# Minibinder edits against a ferric uptake regulation protein

The target was the ferric uptake regulation protein from Myxococcia.

Target sequence: MAHEAELKALTGYLEKNHLKQTKQRELILHSFLAANRHLTSEDLYQTVREEYPNIGYTTVYRTMKLLVEAGLAAERHFDDGITRYEVEQGHHDHLVCIECGKIQEFGSSEIEEIQNEIARRHSFRIKRHRHELYGHCSSCQDEAP

Starting minibinder: GNFEFEINGKIITAKEIAAAPDNYYAVERDEDGNVELVDVVYDDNLYFFEMVDGKLILTTSVPDFSLEEYKKKFGVQ

Predicted starting complex, target first:
């Protein structure tokens, strides 16, 4: 069963908060995880309605906010002002081109180790982090000063 | 109805919500007509409530979310 751990995590969160699991929430979670890219609630809505035509946009929007609260999705606020969601993976580090908007994911165990050491020194438990570096991709570096 | 919403430790009634022009609430019902979900715009924040066992439980909230933004995003006139 694909995404069994994530579904179990959502179900556990809902039970802890005295909320009900619904087929709509399961469908939205599955579609979000299967897409596995940066998307808006509008993007996800279009995808989900192909399989579940009676789904409402408001339901998709609410569920995405719920997934963020549950630690299953991360909200991204880029310079264009549009909120996008990505699968929460414990960390999500991005290189963002300020010229064309291209986004590259990266990961570094060294950055993770430094973050954990800082948190330990401050008696802080990291739940998630966001590390975004803004600059120019290779295509956009052709621009002279 | 005569809904009550717990927001930031205070009980706010549907009457109080409806009394201010910048506040708003919308009720969604299931197939049997029972209240299922209530969206509340209050003090420029959006609150999502779910009816569970006869009580409205806050699901999530979105700070800095005006009534104008709510109407635009969710197609409410």
């Amino acid at each position: 069963m694909a995404h069994e751990a994530e579904l179990k995590a959502l179900t556990g969160y809902l039970e802890k908060n005295h909320l009900k699991q619904t087929k709509q929430r399961e469908l939205i979670l599955h579609s979000f995880l299967a897409a596995n890219r940066h998307l808006t609630s509008e993007d996800l809505y279009q995808t989900v309605r192909e399989e579940y035509p009676n789904i409402g946009y408001t339901t998709v929007y609410r569920t995405m906010k719920l997934l963020v609260e549950a630690g299953l999705a991360a909200e991204r606020h880029f310079d264009d002002g549009i909120t996008r969601y990505e699968v929460e993976q414990g960390h999500h580090d991005h290189l963002v081109c300020i010229e064309c908007g291209k986004i590259q994911e990266f990961g570094s165990s060294e950055i993770e180790e430094i973050q954990n050491e800082i948190a330990r020194r401050h008696s802080f438990r990291i739940k998630r982090h966001r590390h975004e570096l803004y600059g120019h991709c290779s295509s956009c570096q052709d621009e002279a000063p | 109805g005569n809904f009550e919403f717990e927001i930031n430790g205070k009980i706010i009634t549907a009457k109080e919500i409806a009394a201010a022009p910048d506040n708003y609430y919308a009720v969604e019902r299931d197939e049997d007509g029972n209240v299922e979900l209530v969206d509340v715009v209050y003090d420029d924040n959006l609150y999502f409530f779910e009816m569970v066992d006869g009580k409205l439980i806050l699901t999530t909230s979105v700070p800095d979310f005006s009534l104008e933004e709510y109407k635009k995003k969710f197609g409410v006139q």

All structures and effects on binding described here were computational predictions, not measurements.

## Thr60Arg

The starting minibinder served as the first template, the best design so far on which each edit was made. Thr60Arg lengthened a residue in its sixth strand that touched target Lys65, Leu66 and Glu69. The design ranked far worse. It could not be placed reliably on the target, perhaps because arginine was too long for a site so close to the target helix.

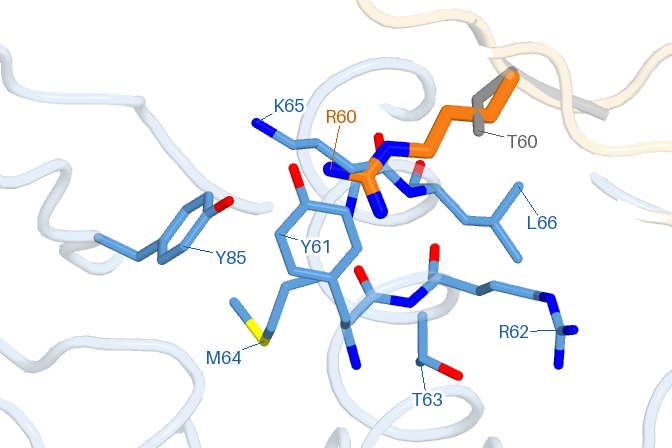
Thr60Arg overlaid on the template pose near target Lys65 and Leu66, with the old side chain gray, the new one orange and target residues blue. Throughout, dashed lines are the polar contacts of just the one model drawn; the discussion ignores those that don't recur across predictions.

## Glu50Trp

Binder Glu50, in the fifth strand, touched target Leu19, hydrogen-bonded to the Lys20 backbone and formed a salt bridge with Arg25. Glu50Trp was predicted to impair binding severely. No dependable complex emerged, plausibly because the bulky, neutral ring could not reproduce the carboxylate's polar interactions.

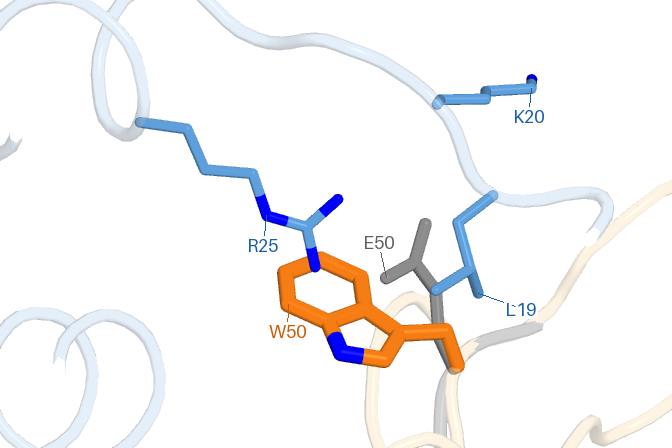
Glu50Trp overlaid on the template pose beside target Leu19, Lys20 and Arg25.

## Lys73Arg

Lys73Arg altered a residue in the binder's second helix that paired with target Glu42 and lay against Tyr61. The ranking was essentially unchanged, so the template kept lysine. Arginine lost the salt bridge but retained Tyr61 and added packing and a hydrogen bond with Tyr57, a trade that may have evened out.

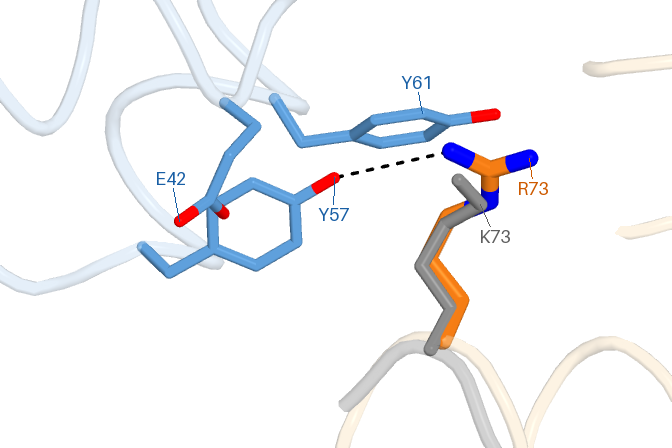
Lys73Arg with target Glu42, Tyr57 and Tyr61.

## Thr60Gln

Thr60Gln put a neutral amide at the binder position facing target Lys65, Leu66 and Glu69. This design ranked far below the template, and its placement was uncertain. Since glutamine was uncharged, the feature it shared with arginine, a longer side chain without threonine's branch near the backbone, seemed the likelier cause.

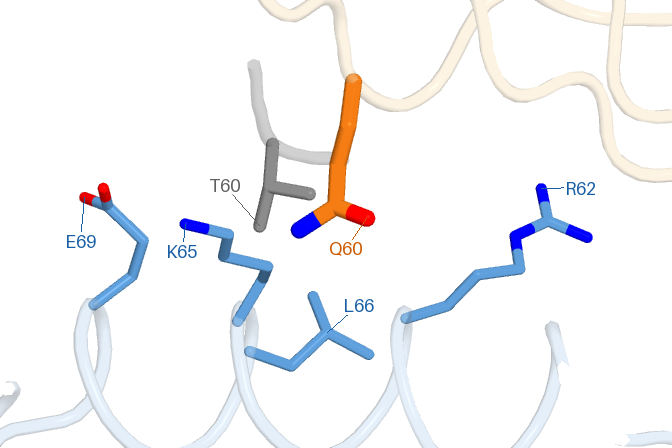
Thr60Gln with target Arg62, Lys65, Leu66 and Glu69.

## Thr59Ile

Binder Thr59, in the sixth strand, rested against target Leu19. Thr59Ile was predicted to improve binding, and the design became the template. Isoleucine contacted Leu66 instead. It probably suited this leucine-lined surface because it added nonpolar bulk while keeping the β-branched shape that strands favor.

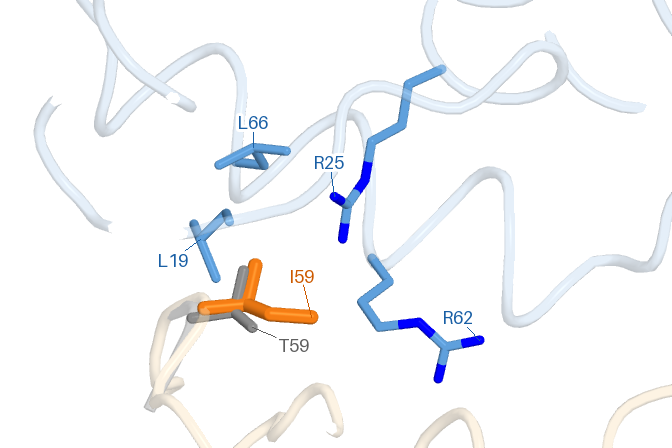
Thr59Ile with target Leu19, Arg25, Arg62 and Leu66.

## Glu50Ala

Glu50Ala trimmed the binder glutamate that touched target Leu19 and Lys20 and made polar bonds to the Lys20 backbone and Arg25. The design ranked much worse and had no well-defined binding mode. Alanine could hardly have crowded the site, which pointed to the loss of glutamate's own interactions.

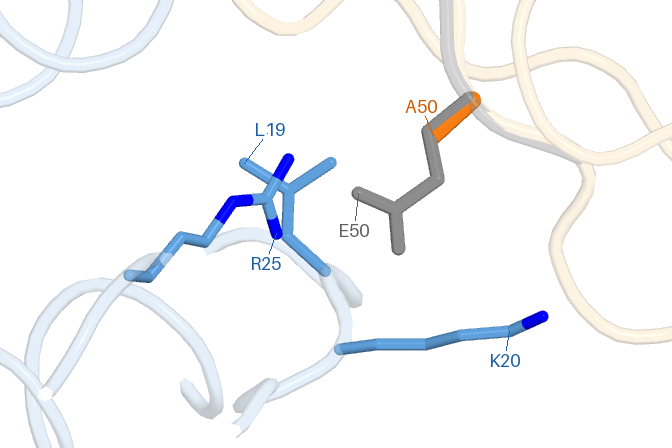
Glu50Ala overlaid on the template pose beside target Leu19, Lys20 and Arg25.

## Val52Phe

In the template, Val52 of the fifth strand touched target Lys20. Val52Phe was predicted to impair binding and was not kept. The ring lay against His18 instead, suggesting that it was too bulky to sit where valine had along this target loop.

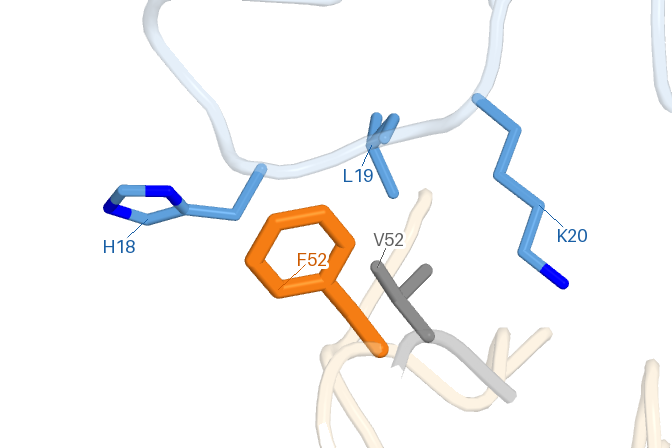
Val52Phe with target His18, Leu19 and Lys20.

## Leu37Tyr

Leu37Tyr introduced an aromatic ring in the binder's fourth strand, where leucine had contacted target Arg62. The design ranked better and replaced the template, carrying Ile59 with it. Tyrosine met the same arginine. An aromatic face can interact favorably with a flat, positive guanidinium group, which may have accounted for the gain.

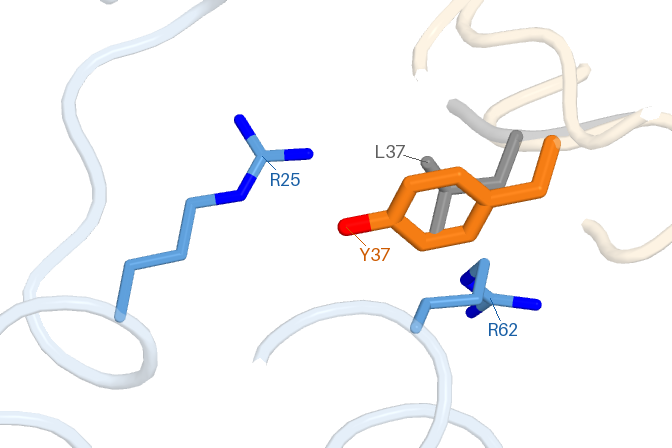
Leu37Tyr with target Arg25 and Arg62.

## Phe74Ile

Phe74, in the binder's second helix, lay against target Tyr57, Thr58 and Tyr61. With Phe74Ile, the design ranked worse. Isoleucine kept Thr58 and Tyr61 but lost Tyr57, so the broader ring was probably needed to span the patch.

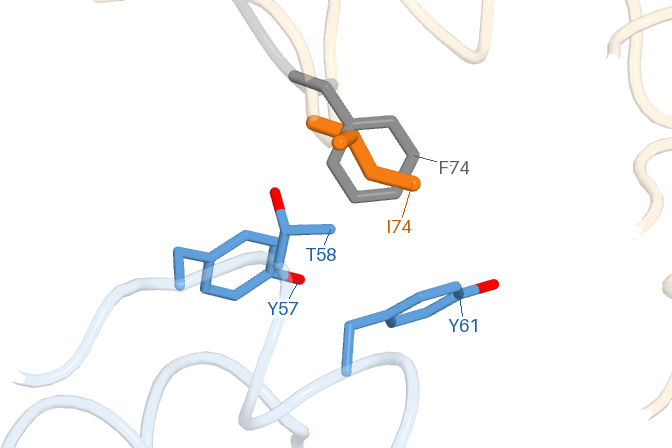
Phe74Ile with target Tyr57, Thr58 and Tyr61.

## Glu28Gln

Glu28Gln neutralized a residue in the binder's third strand that formed a salt bridge with target Arg62. Predicted binding held steady, and the edit was not adopted. Glutamine hydrogen-bonded to the same arginine, which was apparently enough, perhaps because binder Asp39 offered Arg62 another acidic partner.

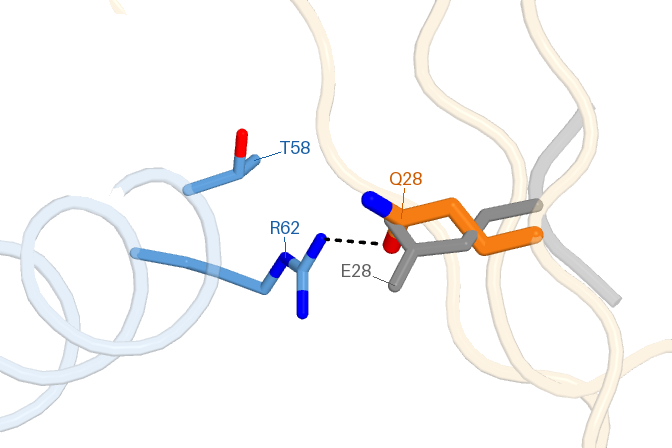
Glu28Gln with target Thr58 and Arg62.

## Glu50Met

Glu50Met placed an uncharged chain of similar length at the binder position that engaged target Leu19, Lys20 and Arg25. It was predicted to impair binding greatly, and the modelled complex was unreliable. Reach and nonpolar surface appeared to be no substitute for the salt bridge and backbone hydrogen bond.

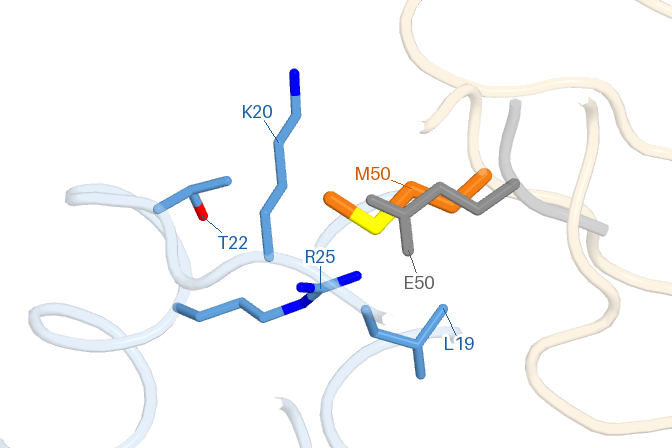
Glu50Met with target Leu19, Lys20, Thr22 and Arg25.

## Glu50Lys

Glu50Lys reversed the charge of the binder residue bonded to target Arg25 and the Lys20 backbone. The ranking fell sharply, and no trustworthy arrangement was found. Repulsion from Arg25 may have contributed, but the missing carboxylate was the simplest explanation common to tryptophan, alanine, methionine and lysine.

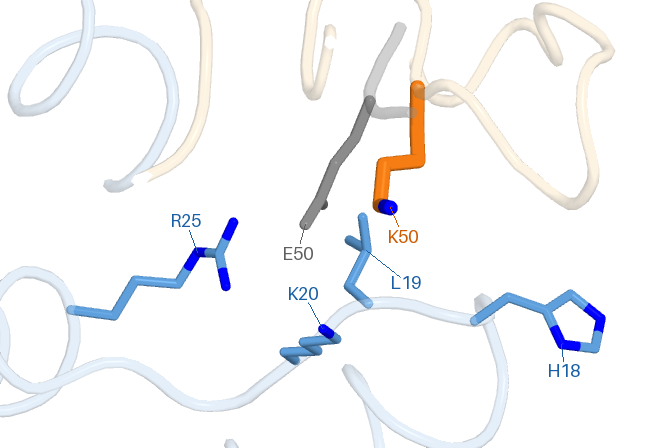
Glu50Lys with target His18, Leu19, Lys20 and Arg25.

## Thr60Val

In the current template, Thr60 touched target Lys65 and hydrogen-bonded to Glu69. Thr60Val, which exchanged its hydroxyl for a methyl group, was predicted to improve binding and joined Tyr37 and Ile59 in the template. Valine nestled against Lys65 and Glu69, while binder Ile59 gained contact with target Leu19. A compact, branched shape seemed to matter more here than the hydrogen bond.

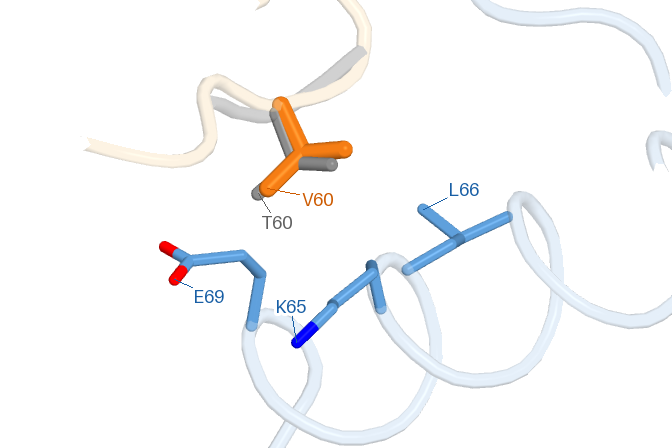
Thr60Val with target Lys65, Leu66 and Glu69.

## Val60Tyr

Val60Tyr enlarged the binder residue now lying against target Lys65 and Glu69. The design ranked far worse, leaving valine in place. As with arginine and glutamine, its position on the target was poorly determined, consistent with a site that had little room for larger side chains.

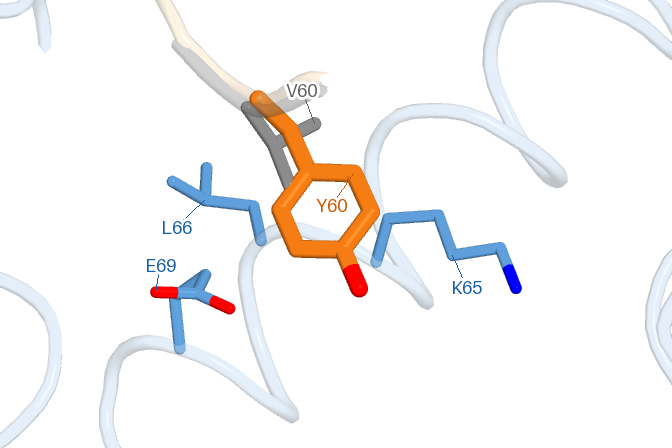
Val60Tyr with target Lys65, Leu66 and Glu69.

## Val62Phe

Binder Val62, further along the sixth strand, contacted target Lys65. Val62Phe was predicted to impair binding markedly. Phenylalanine still touched Lys65, but binder Ile59 lost target Leu19. The ring may have shifted the strand, although these contacts did not fully explain so large a drop.

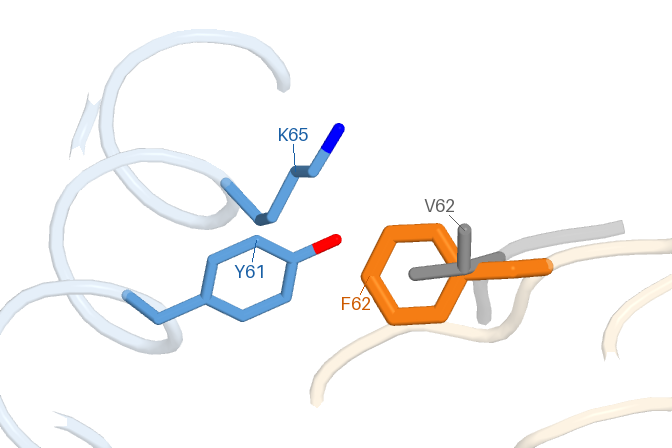
Val62Phe with target Tyr61 and Lys65.

## Phe74Lys

Phe74Lys put a flexible, charged chain in place of the binder ring covering target Tyr57, Thr58 and Tyr61. This design ranked below the template. Lysine only grazed Thr58, and a new contact between binder Val76 and target Tyr57 did not make up the difference. Like isoleucine, lysine presumably covered too little of the aromatic patch.

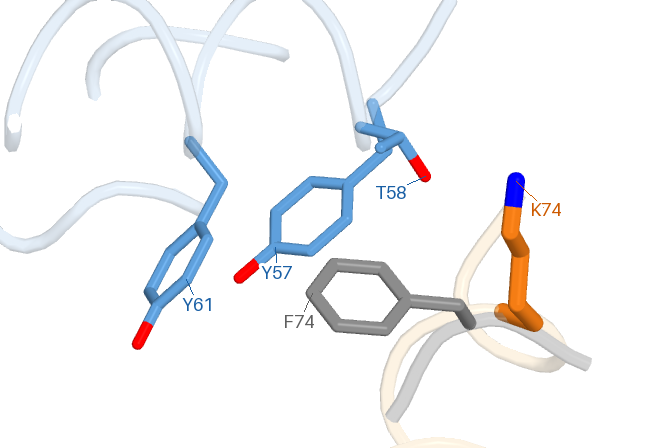
Phe74Lys with target Tyr57, Thr58 and Tyr61.

## Glu28Asp

Glu28Asp shortened a binder acid paired with target Arg62. The design ranked level with the template and was set aside. Aspartate preserved the salt bridge, suggesting that the flexible arginine could accommodate either length.

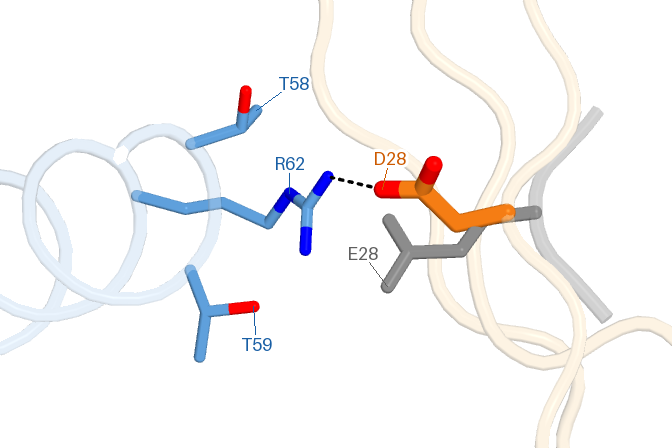
Glu28Asp with target Thr58, Thr59 and Arg62.

## Glu36Leu

Binder Glu36, in the fourth strand, had no persistent contact with the target. Glu36Leu left predicted binding about the same and was not carried forward. Leucine also made no lasting contact, so the position probably lay outside the interface.

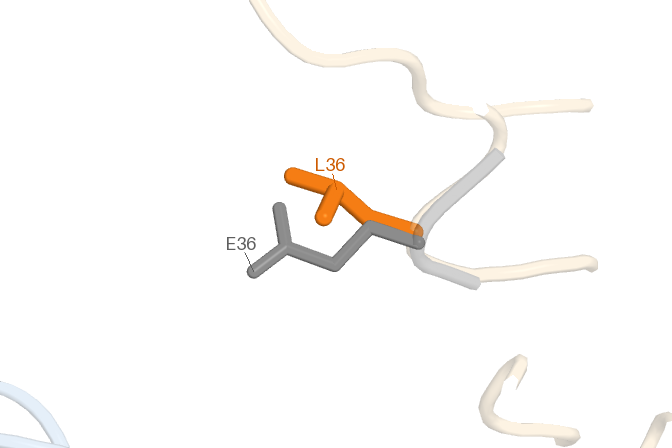
Glu36Leu, with no target residue near enough to be drawn.

## Val52Glu

Val52Glu added a negative charge to the binder position touching target Lys20. The ranking scarcely moved, and valine was retained. Glutamate lay along Lys20 without forming a salt bridge, and binder Ile59 lost target Leu19. Unlike phenylalanine, it preserved the Lys20 contact, which may explain why it was tolerated.

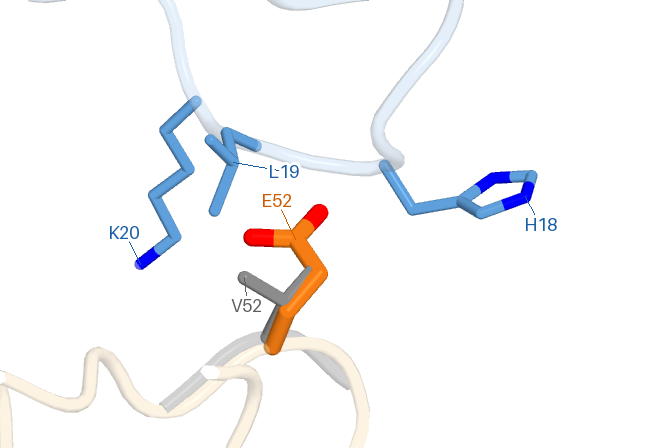
Val52Glu with target His18, Leu19 and Lys20.

## The best design

The best design combined Thr59Ile, Leu37Tyr and Thr60Val. It ranked far better than the starting minibinder, and its interface was predicted with confidence.

Final minibinder: GNFEFEINGKIITAKEIAAAPDNYYAVERDEDGNVEYVDVVYDDNLYFFEMVDGKLILIVSVPDFSLEEYKKKFGVQ

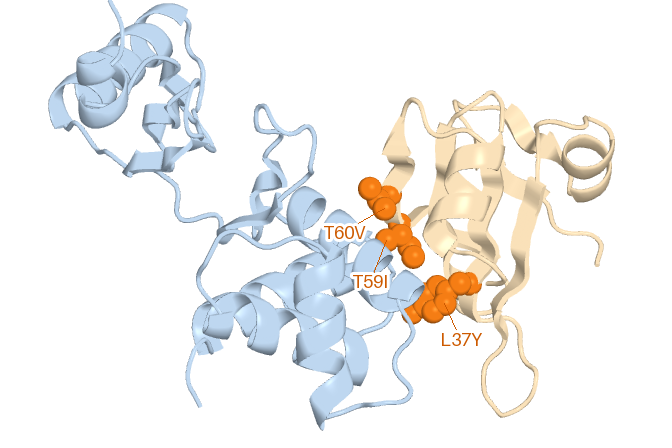
The whole final complex, with the target pale blue, the binder pale orange and the side chains that differ from the start as orange spheres.

## What the target favored in a binder

At the target's Leu19–Lys20 loop and nearby Arg25, the predictions favored glutamate at binder position 50, supplying a salt bridge and a backbone hydrogen bond. Every replacement tried there ranked far worse. Binder Met51 added a backbone hydrogen bond to Lys20, and Ile57 touched Leu19. Position 52 accepted valine or glutamate but disfavored phenylalanine.

Along the target helix bearing Lys65, Leu66 and Glu69, the predictions favored nonpolar, β-branched binder residues: isoleucine at 59, which ultimately reached target Leu19, Arg62 and Leu66, and valine at 60 and 62. The costly choices were arginine, glutamine or tyrosine at 60 and phenylalanine at 62.

Target Arg62 was surrounded by aromatic and acidic binder residues. Tyrosine was preferred to leucine at 37, and glutamate, aspartate and glutamine ranked alike at 28, while Asp39 and Phe48 contributed contacts that were never tested. Over target Tyr57, Thr58 and Tyr61, the predictions favored phenylalanine at binder position 74 above isoleucine or lysine, with either lysine or arginine beside it at 73.